Interviewer: What is the target?

Designer: A bacterial 8-oxo-dGTP diphosphatase, an enzyme that breaks down an oxidised nucleotide. The binder is an antibody Fv.

Interviewer: The target sequence is: MIHVSAAIIKKETGEILICQRGAGGVCEYLWEFPGGKLEPGETSEECLLRECREELGIEIMVQELFAQTTYAYPEITIAFSFFRAKLIQGEPKAEVHESIKWVLPVELKFYEFCPADVAVVERLLVNQ

The starting heavy and light chains are: VH: QVQLVESGAEVKKPGSSVKVSCKASGGFSRSNTISWVRQAPGQGPEWMGGIRRNIGYTKYAPKFQGRVTITADDFAGTVYMELSSLRSEDTAMYYCAKFTIGRRQSYMDVWGKGTTVTVSS VL: QSVLTQPPSVSAAPGQKVTISCSGSSSIFDNLDISWYQQLPGTAPKLLIYDNSKRPSGIPDRFSGSKSGTSATLGITGLQTGDEADYYCGTKLFGSLGQMVFGGGTKLTVL

Modelled complex:
């Protein structure tokens, strides 16, 4: 089983960072919360700090676990952990993503998300 | 060239079910979403639901929730739509279509030729 | 009660220009792009315009699209008798698989 951590990154305006996957792959052009696979020996917080630096060029403060989900692909099951986070430093850059956006929670409904993110989006639409 | 072909026309009695197939050929990605859209005589298209074939993820329009089931057989390259508890109002042309998730917005870029389902008593 | 509203019909002579409108709420038009579909008699719909104004390969440039305010417009210049069809606007509303909604359609008659 692969473990993935993702961050629901909020800035002072209340906007949440969402990222669009590029061409190719299973979730082509779908939107997701930023994150990645845990490396051996890595905690979820360490993973999120590393991934945000590498992929977005930002520093975050990881907060509480918001949701956990599991998605079963034909060959592998992936366990996802979604953490709330705050932006501490930097302007995110779309170096590996097709696009990135800051959106208010109510605006999430206008974006097509990867299947693993859908339940998280639905919960955010109801509660924030 | 990408093509979608639905199964043949059907005549059904009220209260029964219909299962329509859609075979995809010609370079279709397994990650592409296949949608079912119906069109009653003299009316516009109406989205019923869709499936992302490679992971079997499905979504249905609220109007059809509970009556429609969309499944896929990736070995056969085929998507199925089953509509239960048929009524005369379900008489329509039924299309499968490729739903493309674009950079800005999604749209339906490849359509099957459609198949007629007639519900008559 | 349609989310997207279209006039039921338009007509024009061969060679002329015609426009077909599609309107909806500011919630939709501020946030979502519009696609257009042509349905020739007895055939399936065909994608004509996506992302408000872009044409797929094979669609001639006499077909154009635009969006402004709470309205989108399909324009057809150099009208031909073969353009006689039903035209639908469409957009994604909600959900991960892209729940589509379509307007009620506009019948174009070429006189």
């Amino acid at each position: 089983m692969i473990h993935v951590s993702a961050a629901i990154i909020k800035k002072e305006t209340g906007e949440i960072l969402i990222c669009q996957r590029g061409a190719g792959g299973v979730c082509e052009y779908l939107w997701e919360f930023p994150g990645g696979k845990l490396e051996p020996g890595e905690t979820s917080e360490e993973c999120l700090l590393r991934e945000c630096r590498e992929e977005l060029g930002i520093e975050i403060m990881v907060q509480e676990l918001f949701a956990q989900t599991t998605y079963a692909y034909p060959e592998i099951t992936i366990a996802f952990s979604f953490f709330r986070a705050k932006l501490i430093q930097g302007e995110p850059k779309a170096e590996v993503h097709e696009s990135i956006k800051w959106v208010l929670p109510v605006e999430l409904k206008f974006y097509e998300f990867c299947p693993a993110d859908v339940a998280v989006v639905e919960r955010l639409l109801v509660n924030q | 060239q990408v093509q979608l072909v639905e199964s043949g026309a059907e005549v059904k009695k009220p209260g029964s079910s219909v299962k329509v197939s859609c075979k995809a050929s010609g370079g279709f990605s397994r990650s592409n979403t296949i949608s079912w859209v119906r069109q009653a005589p003299g009316q516009g298209p109406e989205w019923m639901g869709g499936i992302r074939r490679n992971i079997g993820y499905t979504k249905y329009a609220p109007k059809f929730q509970g009556r429609v089931t969309i499944t896929a057989d990736d070995f056969a390259g085929t998507v199925y739509m089953e509509l239960s508890s048929l009524r005369s109002e379900d008489t329509a042309m039924y299309y499968c279509a490729k739903f493309t998730i674009g950079r800005r917005q999604s749209y339906m870029d490849v359509w099957g030729k459609g198949t007629t389902v007639t519900v008559s008593s | 009660q349609s989310v997207l509203t279209q006039p039921p019909s338009v007509s024009a002579a061969p060679g002329q220009k015609v426009t077909i409108s599609c309107s909806g709420s500011s919630s939709i038009f501020d946030n979502l792009d519009i696609s257009w579909y042509q349905q020739l008699p007895g055939t399936a719909p065909k994608l004509l315009i996506y992302d408000n104004s872009k044409r797929p390969s094979g669609i001639p440039d006499r077909f154009s699209g635009s969006k402004s305010g709470t309205s989108a417009t399909l324009g057809i210049t150099g009208l031909q008798t073969g353009d006689e069809a039903d035209y639908y606007c469409g957009t994604k509303l909600f959900g991960s698989l892209g729940q589509m909604v379509f307007g009620g359609g506009t019948k174009l008659t070429v006189l």

Where is the site?

Designer: It spans the target's Gln20 and Val26 to Leu30, the region around Tyr71 and Tyr73, Glu98, and the stretch from Glu107 to Val121. Numbering runs sequentially along each chain, without an antibody scheme. Every structure here is modelled, and every binding effect is a prediction.

Interviewer: The first candidate changes heavy-chain tyrosine 57 to phenylalanine and light-chain leucine 93 to isoleucine. Tyr57 rests against the target's Tyr71 and Pro115; Leu93 has no consistent contact. Does predicted binding strengthen or weaken?

Designer: Neither; it stays about the same, so the starting design remains the baseline. Phe57 keeps Pro115 but loses Tyr71, and Ile93 only grazes Lys109. The tyrosine's hydroxyl seems dispensable.

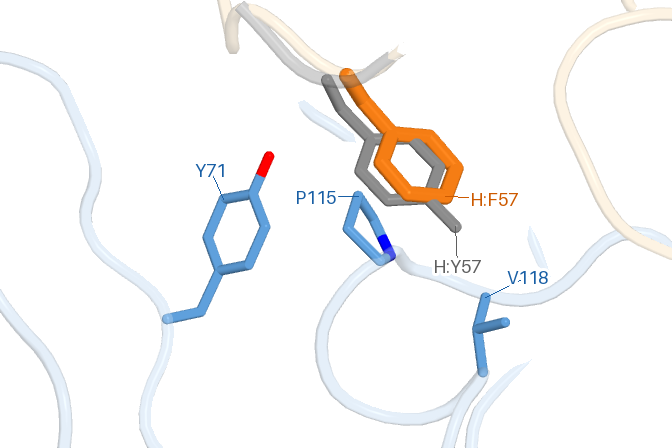
Heavy-chain tyrosine 57 to phenylalanine near Tyr71 and Pro115, with the old side chain gray, the new one orange and target residues blue. These views use one predicted model apiece and draw its polar contacts as dashes; some don't hold up in repeat predictions, and the text doesn't count them.

Interviewer: Next come heavy-chain arginine 52 to tyrosine, light-chain asparagine 31 to tryptophan and light-chain lysine 92 to arginine. Arg52 hydrogen-bonds to the target's Val26 backbone, Asn31 lies against Phe110, and Lys92 forms a salt bridge with Glu112. Does this weaken the interaction?

Designer: Yes, it is predicted to, and the baseline stays. The model cannot place this binder reliably, so no contacts explain the loss.

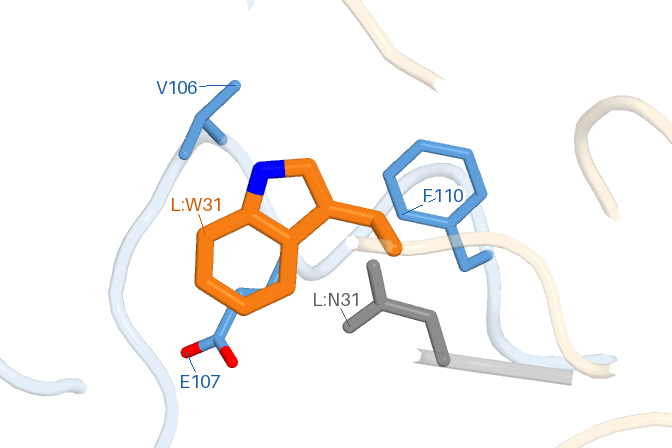
Light-chain asparagine 31 to tryptophan, with the target's Glu107 and Phe110.

Interviewer: In the light chain, take leucine 32 to tryptophan, lysine 92 to alanine and glycine 95 to serine. Leu32 touches the target's Phe110, Lys92 pairs with Glu112, and Gly95 skims Tyr111 and Glu112. Is that an upgrade?

Designer: No, it's a large predicted downgrade, and it is dropped. The pose is again uncertain. Alanine cannot form the salt bridge, which may contribute.

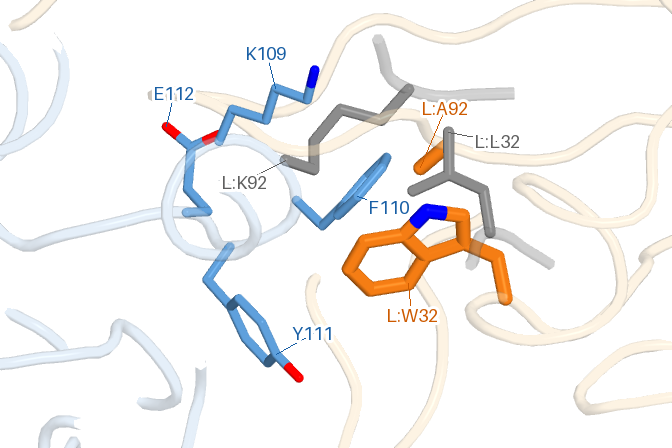
Light-chain leucine 32 to tryptophan and lysine 92 to alanine, with the target's Phe110 and Glu112.

Interviewer: Now light-chain asparagine 31 to tryptophan and lysine 92 to arginine come with light-chain serine 96 to valine. Asn31 meets the target's Phe110, Lys92 meets Glu112, and Ser96 brushes Leu30, Glu112, Phe113 and Val118. How would you characterise the effect?

Designer: Favourable: predicted binding improves, making this the baseline. Trp31 spreads across Glu107, Phe110 and Tyr111. Arg92 keeps the salt bridge and adds a hydrogen bond to Phe110's backbone. Val96 bonds backbone to backbone with Phe113 and nestles against Phe113, Val118, Val121 and Glu122. Some neighbouring contacts are traded, including a new hydrogen bond from heavy-chain Ser106 to Glu112. Covering greasy surface probably helps, though the credit belongs to the set.

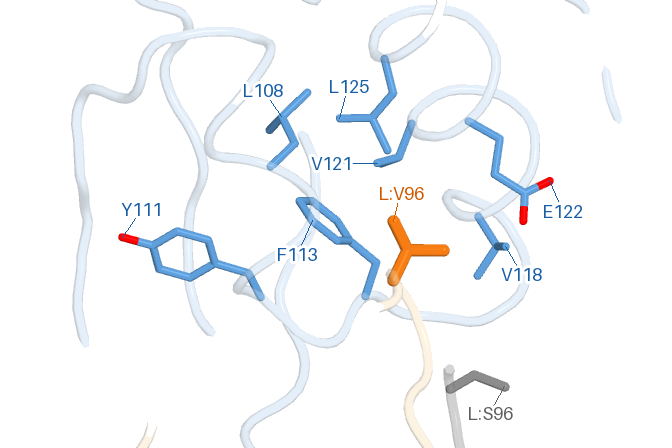
Light-chain serine 96 to valine near the target's Phe113, Val118 and Val121, with the old binder overlaid on the new pose.

Interviewer: Consider heavy-chain isoleucine 55 to leucine and light-chain phenylalanine 94 to proline. Ile55 contacts the target's Val26, Tyr73 and Pro115, and its backbone bonds to Tyr71. Phe94 now leans on Phe110. Up, down or flat?

Designer: Up, in the prediction, and both carry forward. Leu55 keeps the same partners, Pro94 touches Lys109 as well as Phe110, and light-chain Leu32 regains Phe110. Proline may steady its loop, or leucine may fit more snugly.

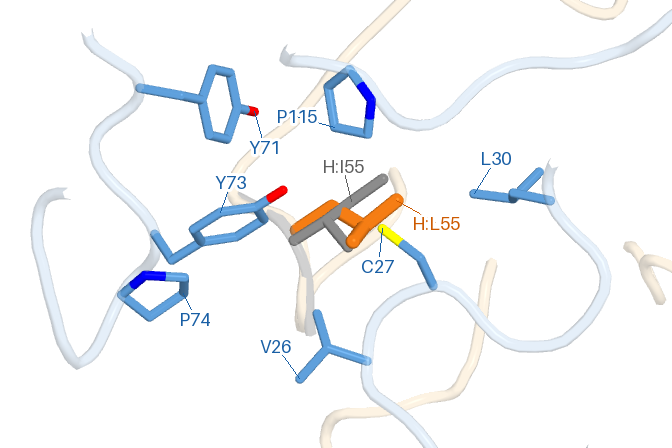
Heavy-chain isoleucine 55 to leucine among the target's Val26, Tyr71, Tyr73 and Pro115.

Interviewer: Heavy-chain Lys59 has no regular partner, while light-chain Trp31 covers the target's Glu107, Phe110 and Tyr111. True or false: lysine 59 to glutamine with tryptophan 31 to leucine strengthens binding.

Designer: False; predicted binding gets much weaker, so neither stays. Leu31 reaches only Phe110, and Gln59 finds no partner. The lost coverage may matter, but so may the lost charge.

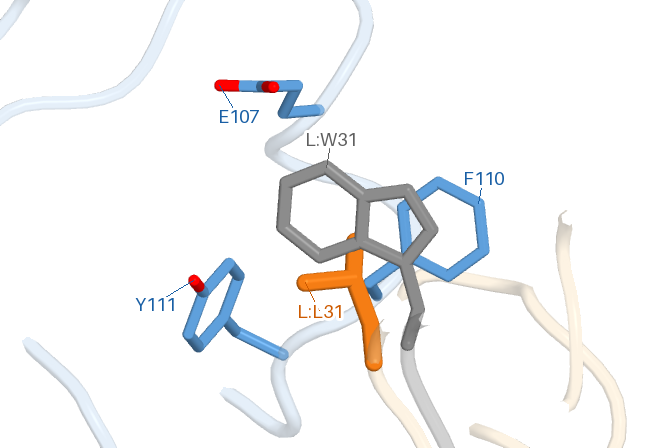
Light-chain tryptophan 31 to leucine, with the target's Glu107, Phe110 and Tyr111.

Interviewer: In the heavy chain, take arginine 30 to valine, tyrosine 57 to histidine and serine 106 to isoleucine. In the baseline, Arg30 pairs with the target's Glu75, Tyr57 sits on Pro115, and Ser106 hydrogen-bonds to Glu112. Stronger or weaker?

Designer: Predicted to be far weaker, and the baseline holds. Val30 loses the salt bridge, His57 keeps Pro115, and Ile106 touches Glu112 without bonding. Heavy-chain Arg103 also lets go of Gln20 and Tyr29. New packing elsewhere apparently cannot repay those losses.

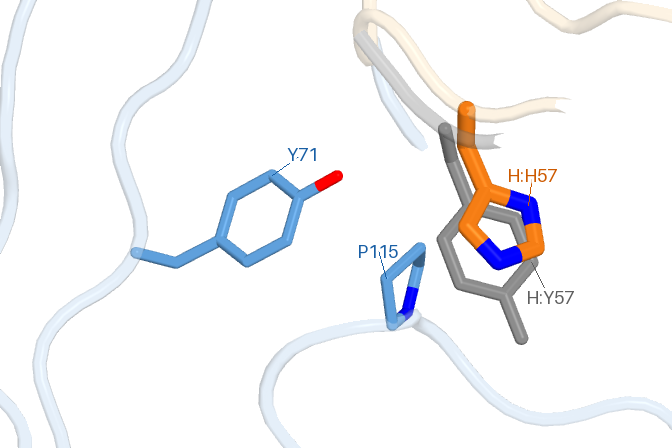
Heavy-chain tyrosine 57 to histidine, with the target's Tyr71 and Pro115.

Interviewer: What about heavy-chain leucine 55 to tyrosine and phenylalanine 99 to tryptophan? Leu55 lies among the target's Val26, Tyr73 and Pro115, bonding to Tyr71, and Phe99 grazes Glu112. Does the interaction weaken?

Designer: Yes, sharply in the model, so both are discarded. Tyr55 adds packing with Cys27 and Tyr71 but loses the backbone bond, while Trp99 still only grazes Glu112. Heavy-chain Arg103 again releases Gln20 and Tyr29. The extra bulk may displace the loops.

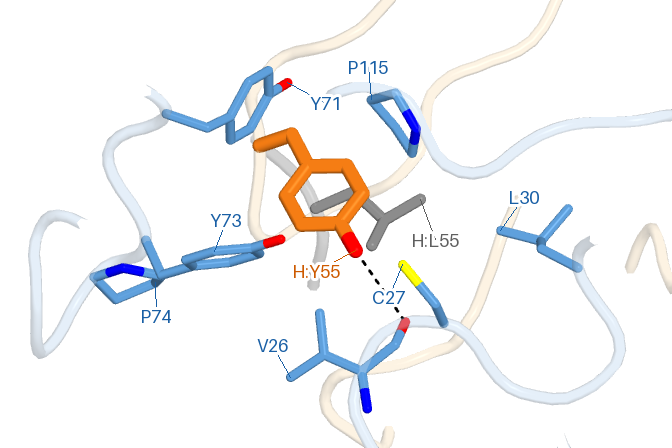
Heavy-chain leucine 55 to tyrosine, with the target's Val26, Cys27, Tyr71, Tyr73 and Pro115.

Interviewer: Another candidate changes heavy-chain arginine 52 to tyrosine and phenylalanine 99 to arginine. Arg52 now forms a salt bridge with the target's Glu112, which Phe99 hardly reaches. Is it an upgrade?

Designer: Yes, a predicted upgrade, and the new baseline. Tyr52 has no lasting contact, but Arg99 takes over the salt bridge. Heavy-chain Gly56 and Ser106 gain backbone hydrogen bonds to Tyr71 and Glu112 respectively. Position 99 may be the better place for the charge, which could explain why Tyr52 works here but not in the earlier combination.

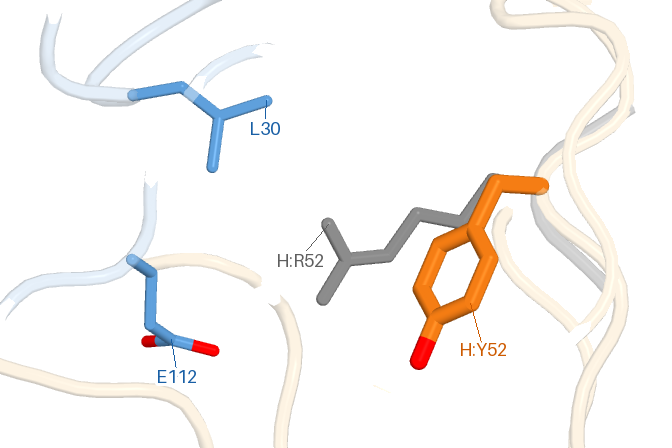
Heavy-chain arginine 52 to tyrosine, with the target's Leu30 and Glu112.

Interviewer: Take heavy-chain arginine 30 to tyrosine and glycine 102 to serine. Arg30 has no stable partner in this baseline, and Gly102 skims the target's Gln20 and Tyr29. What is the effect?

Designer: Unfavourable: predicted binding suffers badly, and neither is kept. Tyr30 reaches Val26, while Ser102 remains marginal. Heavy-chain Gly56 loses its hydrogen bond to Tyr71, and Arg103 its bond to Tyr29. Perhaps the loop needs glycine's flexibility at 102.

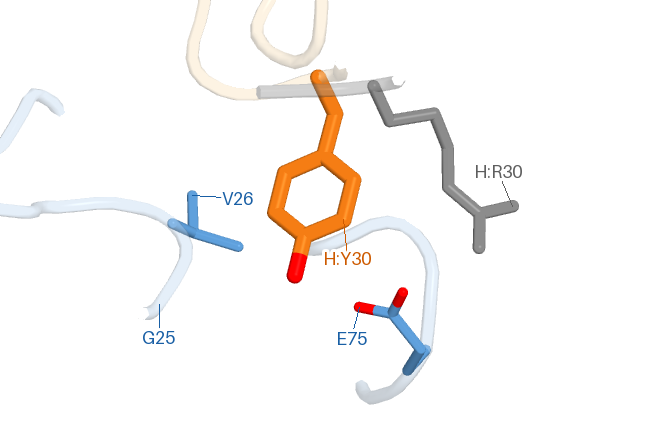
Heavy-chain arginine 30 to tyrosine, with the target's Val26 and Glu75.

Interviewer: Now heavy-chain arginine 30 to lysine, at that same unpartnered position, and light-chain serine 27 to alanine. Ser27 just brushes the target's Phe110. Up, down or flat?

Designer: Flat, as predicted, leaving the baseline in place. Lys30 stays unengaged and Ala27 just as marginal. Mild substitutions at the rim probably change little.

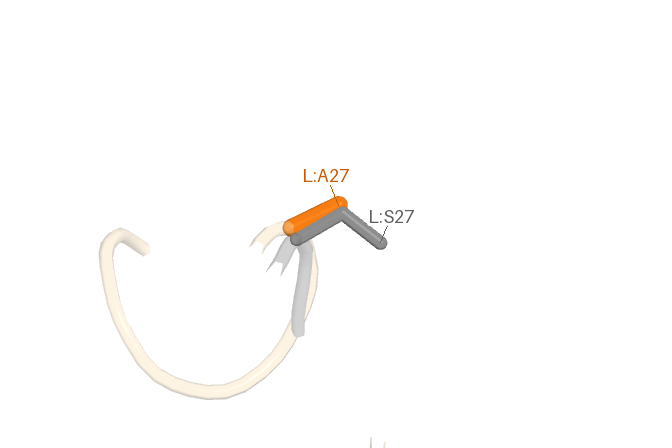
Light-chain serine 27 to alanine, with no target residue near enough to draw.

Interviewer: Heavy-chain Ser106 bonds to the target's Glu112 through backbone and side chain, and light-chain Trp31 covers Glu107, Phe110 and Tyr111. True or false: serine 106 to glycine with tryptophan 31 to asparagine strengthens binding.

Designer: False; predicted binding is essentially unchanged, and the baseline stands. Yet Gly106 loses Glu112, Asn31 touches only Phe110, and light-chain Val96 slips off Phe113. The contacts don't explain this tolerance, but it argues against blaming the leucine candidate's loss simply on Trp31's missing coverage.

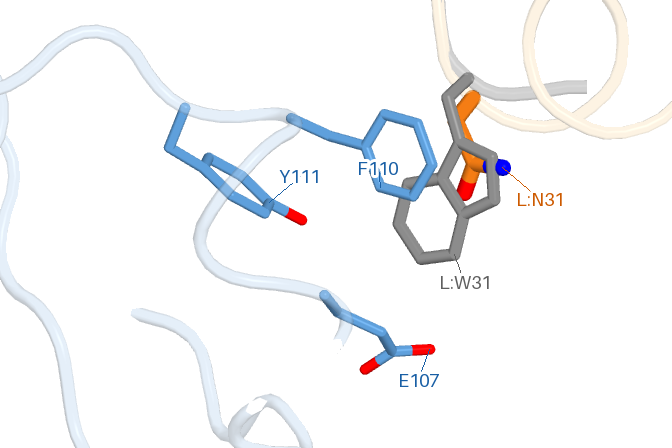
Light-chain tryptophan 31 to asparagine, with the target's Glu107, Phe110 and Tyr111.

Interviewer: Consider heavy-chain glycine 56 to aspartate, isoleucine 101 to asparagine and serine 106 to threonine. Gly56 bonds to the target's Tyr71, Ile101 rests on Tyr29 and Leu30, and Ser106 bonds to Glu112. Stronger or weaker?

Designer: Predicted to be much weaker, so the baseline remains. Asp56 keeps its bond, and Thr106 keeps only the side-chain one. Asn101 holds Leu30 and bonds to Glu28's backbone but leaves Tyr29, to which heavy-chain Arg103 also stops bonding. A polar residue probably suits this hydrophobic patch poorly.

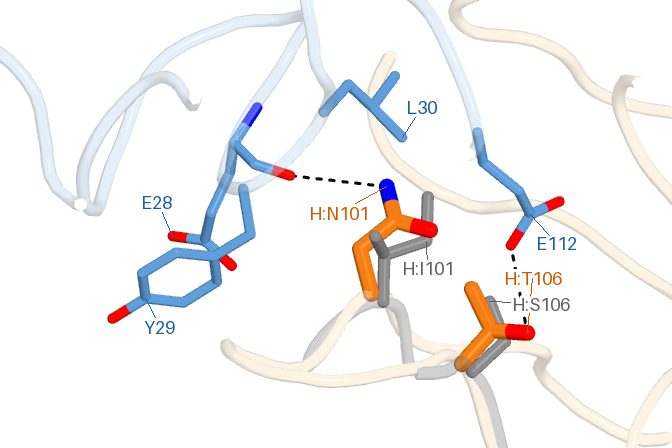
Heavy-chain isoleucine 101 to asparagine and serine 106 to threonine, with the target's Glu28, Tyr29, Leu30 and Glu112.

Interviewer: Then there is heavy-chain glycine 56 to phenylalanine with light-chain leucine 32 to aspartate. Gly56's backbone bonds to the target's Tyr71, and Leu32 lies against Phe110. Does this weaken the interaction?

Designer: Yes, greatly in the prediction, and it is set aside. Phe56 trades that bond for contact with Pro74, Asp32 leaves Phe110, and light-chain Arg92 loses its salt bridge to Glu112. An acid is likely a poor partner for an aromatic ring with a glutamate nearby.

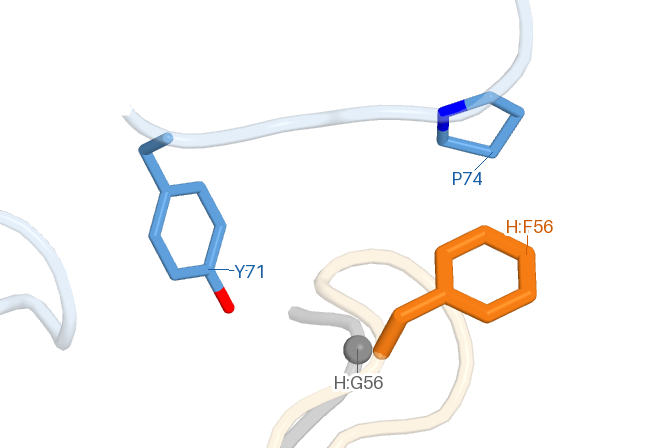
Heavy-chain glycine 56 to phenylalanine, with the target's Tyr71 and Pro74.

Interviewer: And heavy-chain tyrosine 57 to leucine with light-chain leucine 32 to arginine? Tyr57 sits on the target's Pro115, and Leu32 on Phe110. Is that an upgrade?

Designer: No, it's a steep predicted downgrade, and neither is adopted. Leu57 only grazes Tyr71 and Pro115, Arg32 still meets Phe110, and heavy-chain Ser106 loses its backbone bond to Glu112. Pro115 may prefer a flat aromatic ring, though Arg32 could share the blame.

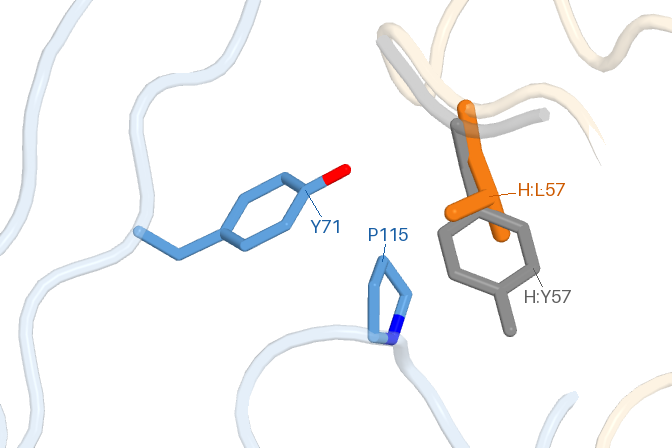
Heavy-chain tyrosine 57 to leucine, with the target's Tyr71 and Pro115.

Interviewer: Which design is best overall?

Designer: The one with heavy-chain Tyr52, Leu55 and Arg99 and light-chain Trp31, Arg92, Pro94 and Val96. It is predicted to bind far better than the start, with a confidently modelled interface. Its sequence is: VH: QVQLVESGAEVKKPGSSVKVSCKASGGFSRSNTISWVRQAPGQGPEWMGGIYRNLGYTKYAPKFQGRVTITADDFAGTVYMELSSLRSEDTAMYYCAKRTIGRRQSYMDVWGKGTTVTVSS VL: QSVLTQPPSVSAAPGQKVTISCSGSSSIFDWLDISWYQQLPGTAPKLLIYDNSKRPSGIPDRFSGSKSGTSATLGITGLQTGDEADYYCGTRLPGVLGQMVFGGGTKLTVL

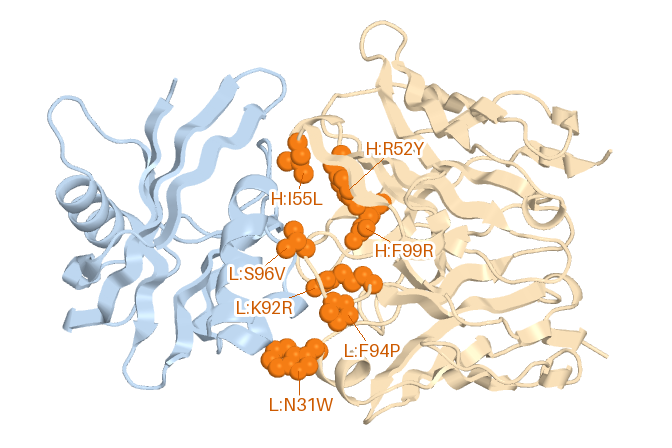
The whole final complex, target pale blue and binder pale orange, with side chains that differ from the start as orange spheres.

Interviewer: What does this target want from a binder?

Designer: The predictions favour positive charge around its Glu112, from heavy-chain Arg99 and light-chain Arg92, and heavy-chain Arg103 engaging Glu98, Gln20 and Tyr29. They also favour fitted hydrophobic groups: light-chain Val96 on Phe113, Val118 and Val121, light-chain Leu32 and Pro94 on Phe110, heavy-chain Ile101 on Tyr29 and Leu30, and heavy-chain Leu55 with tyrosine or phenylalanine at 57 over Pro115. Light-chain Trp31 and heavy-chain Ser106 add contacts but appear replaceable, at least together by asparagine and glycine.

The predictions disfavour candidates with extra bulk at heavy-chain 55, replacements for heavy-chain Gly56 or Gly102, a polar residue at heavy-chain 101, or charge or bulk at light-chain 32. Since substitutions always came in groups, each preference is an inference.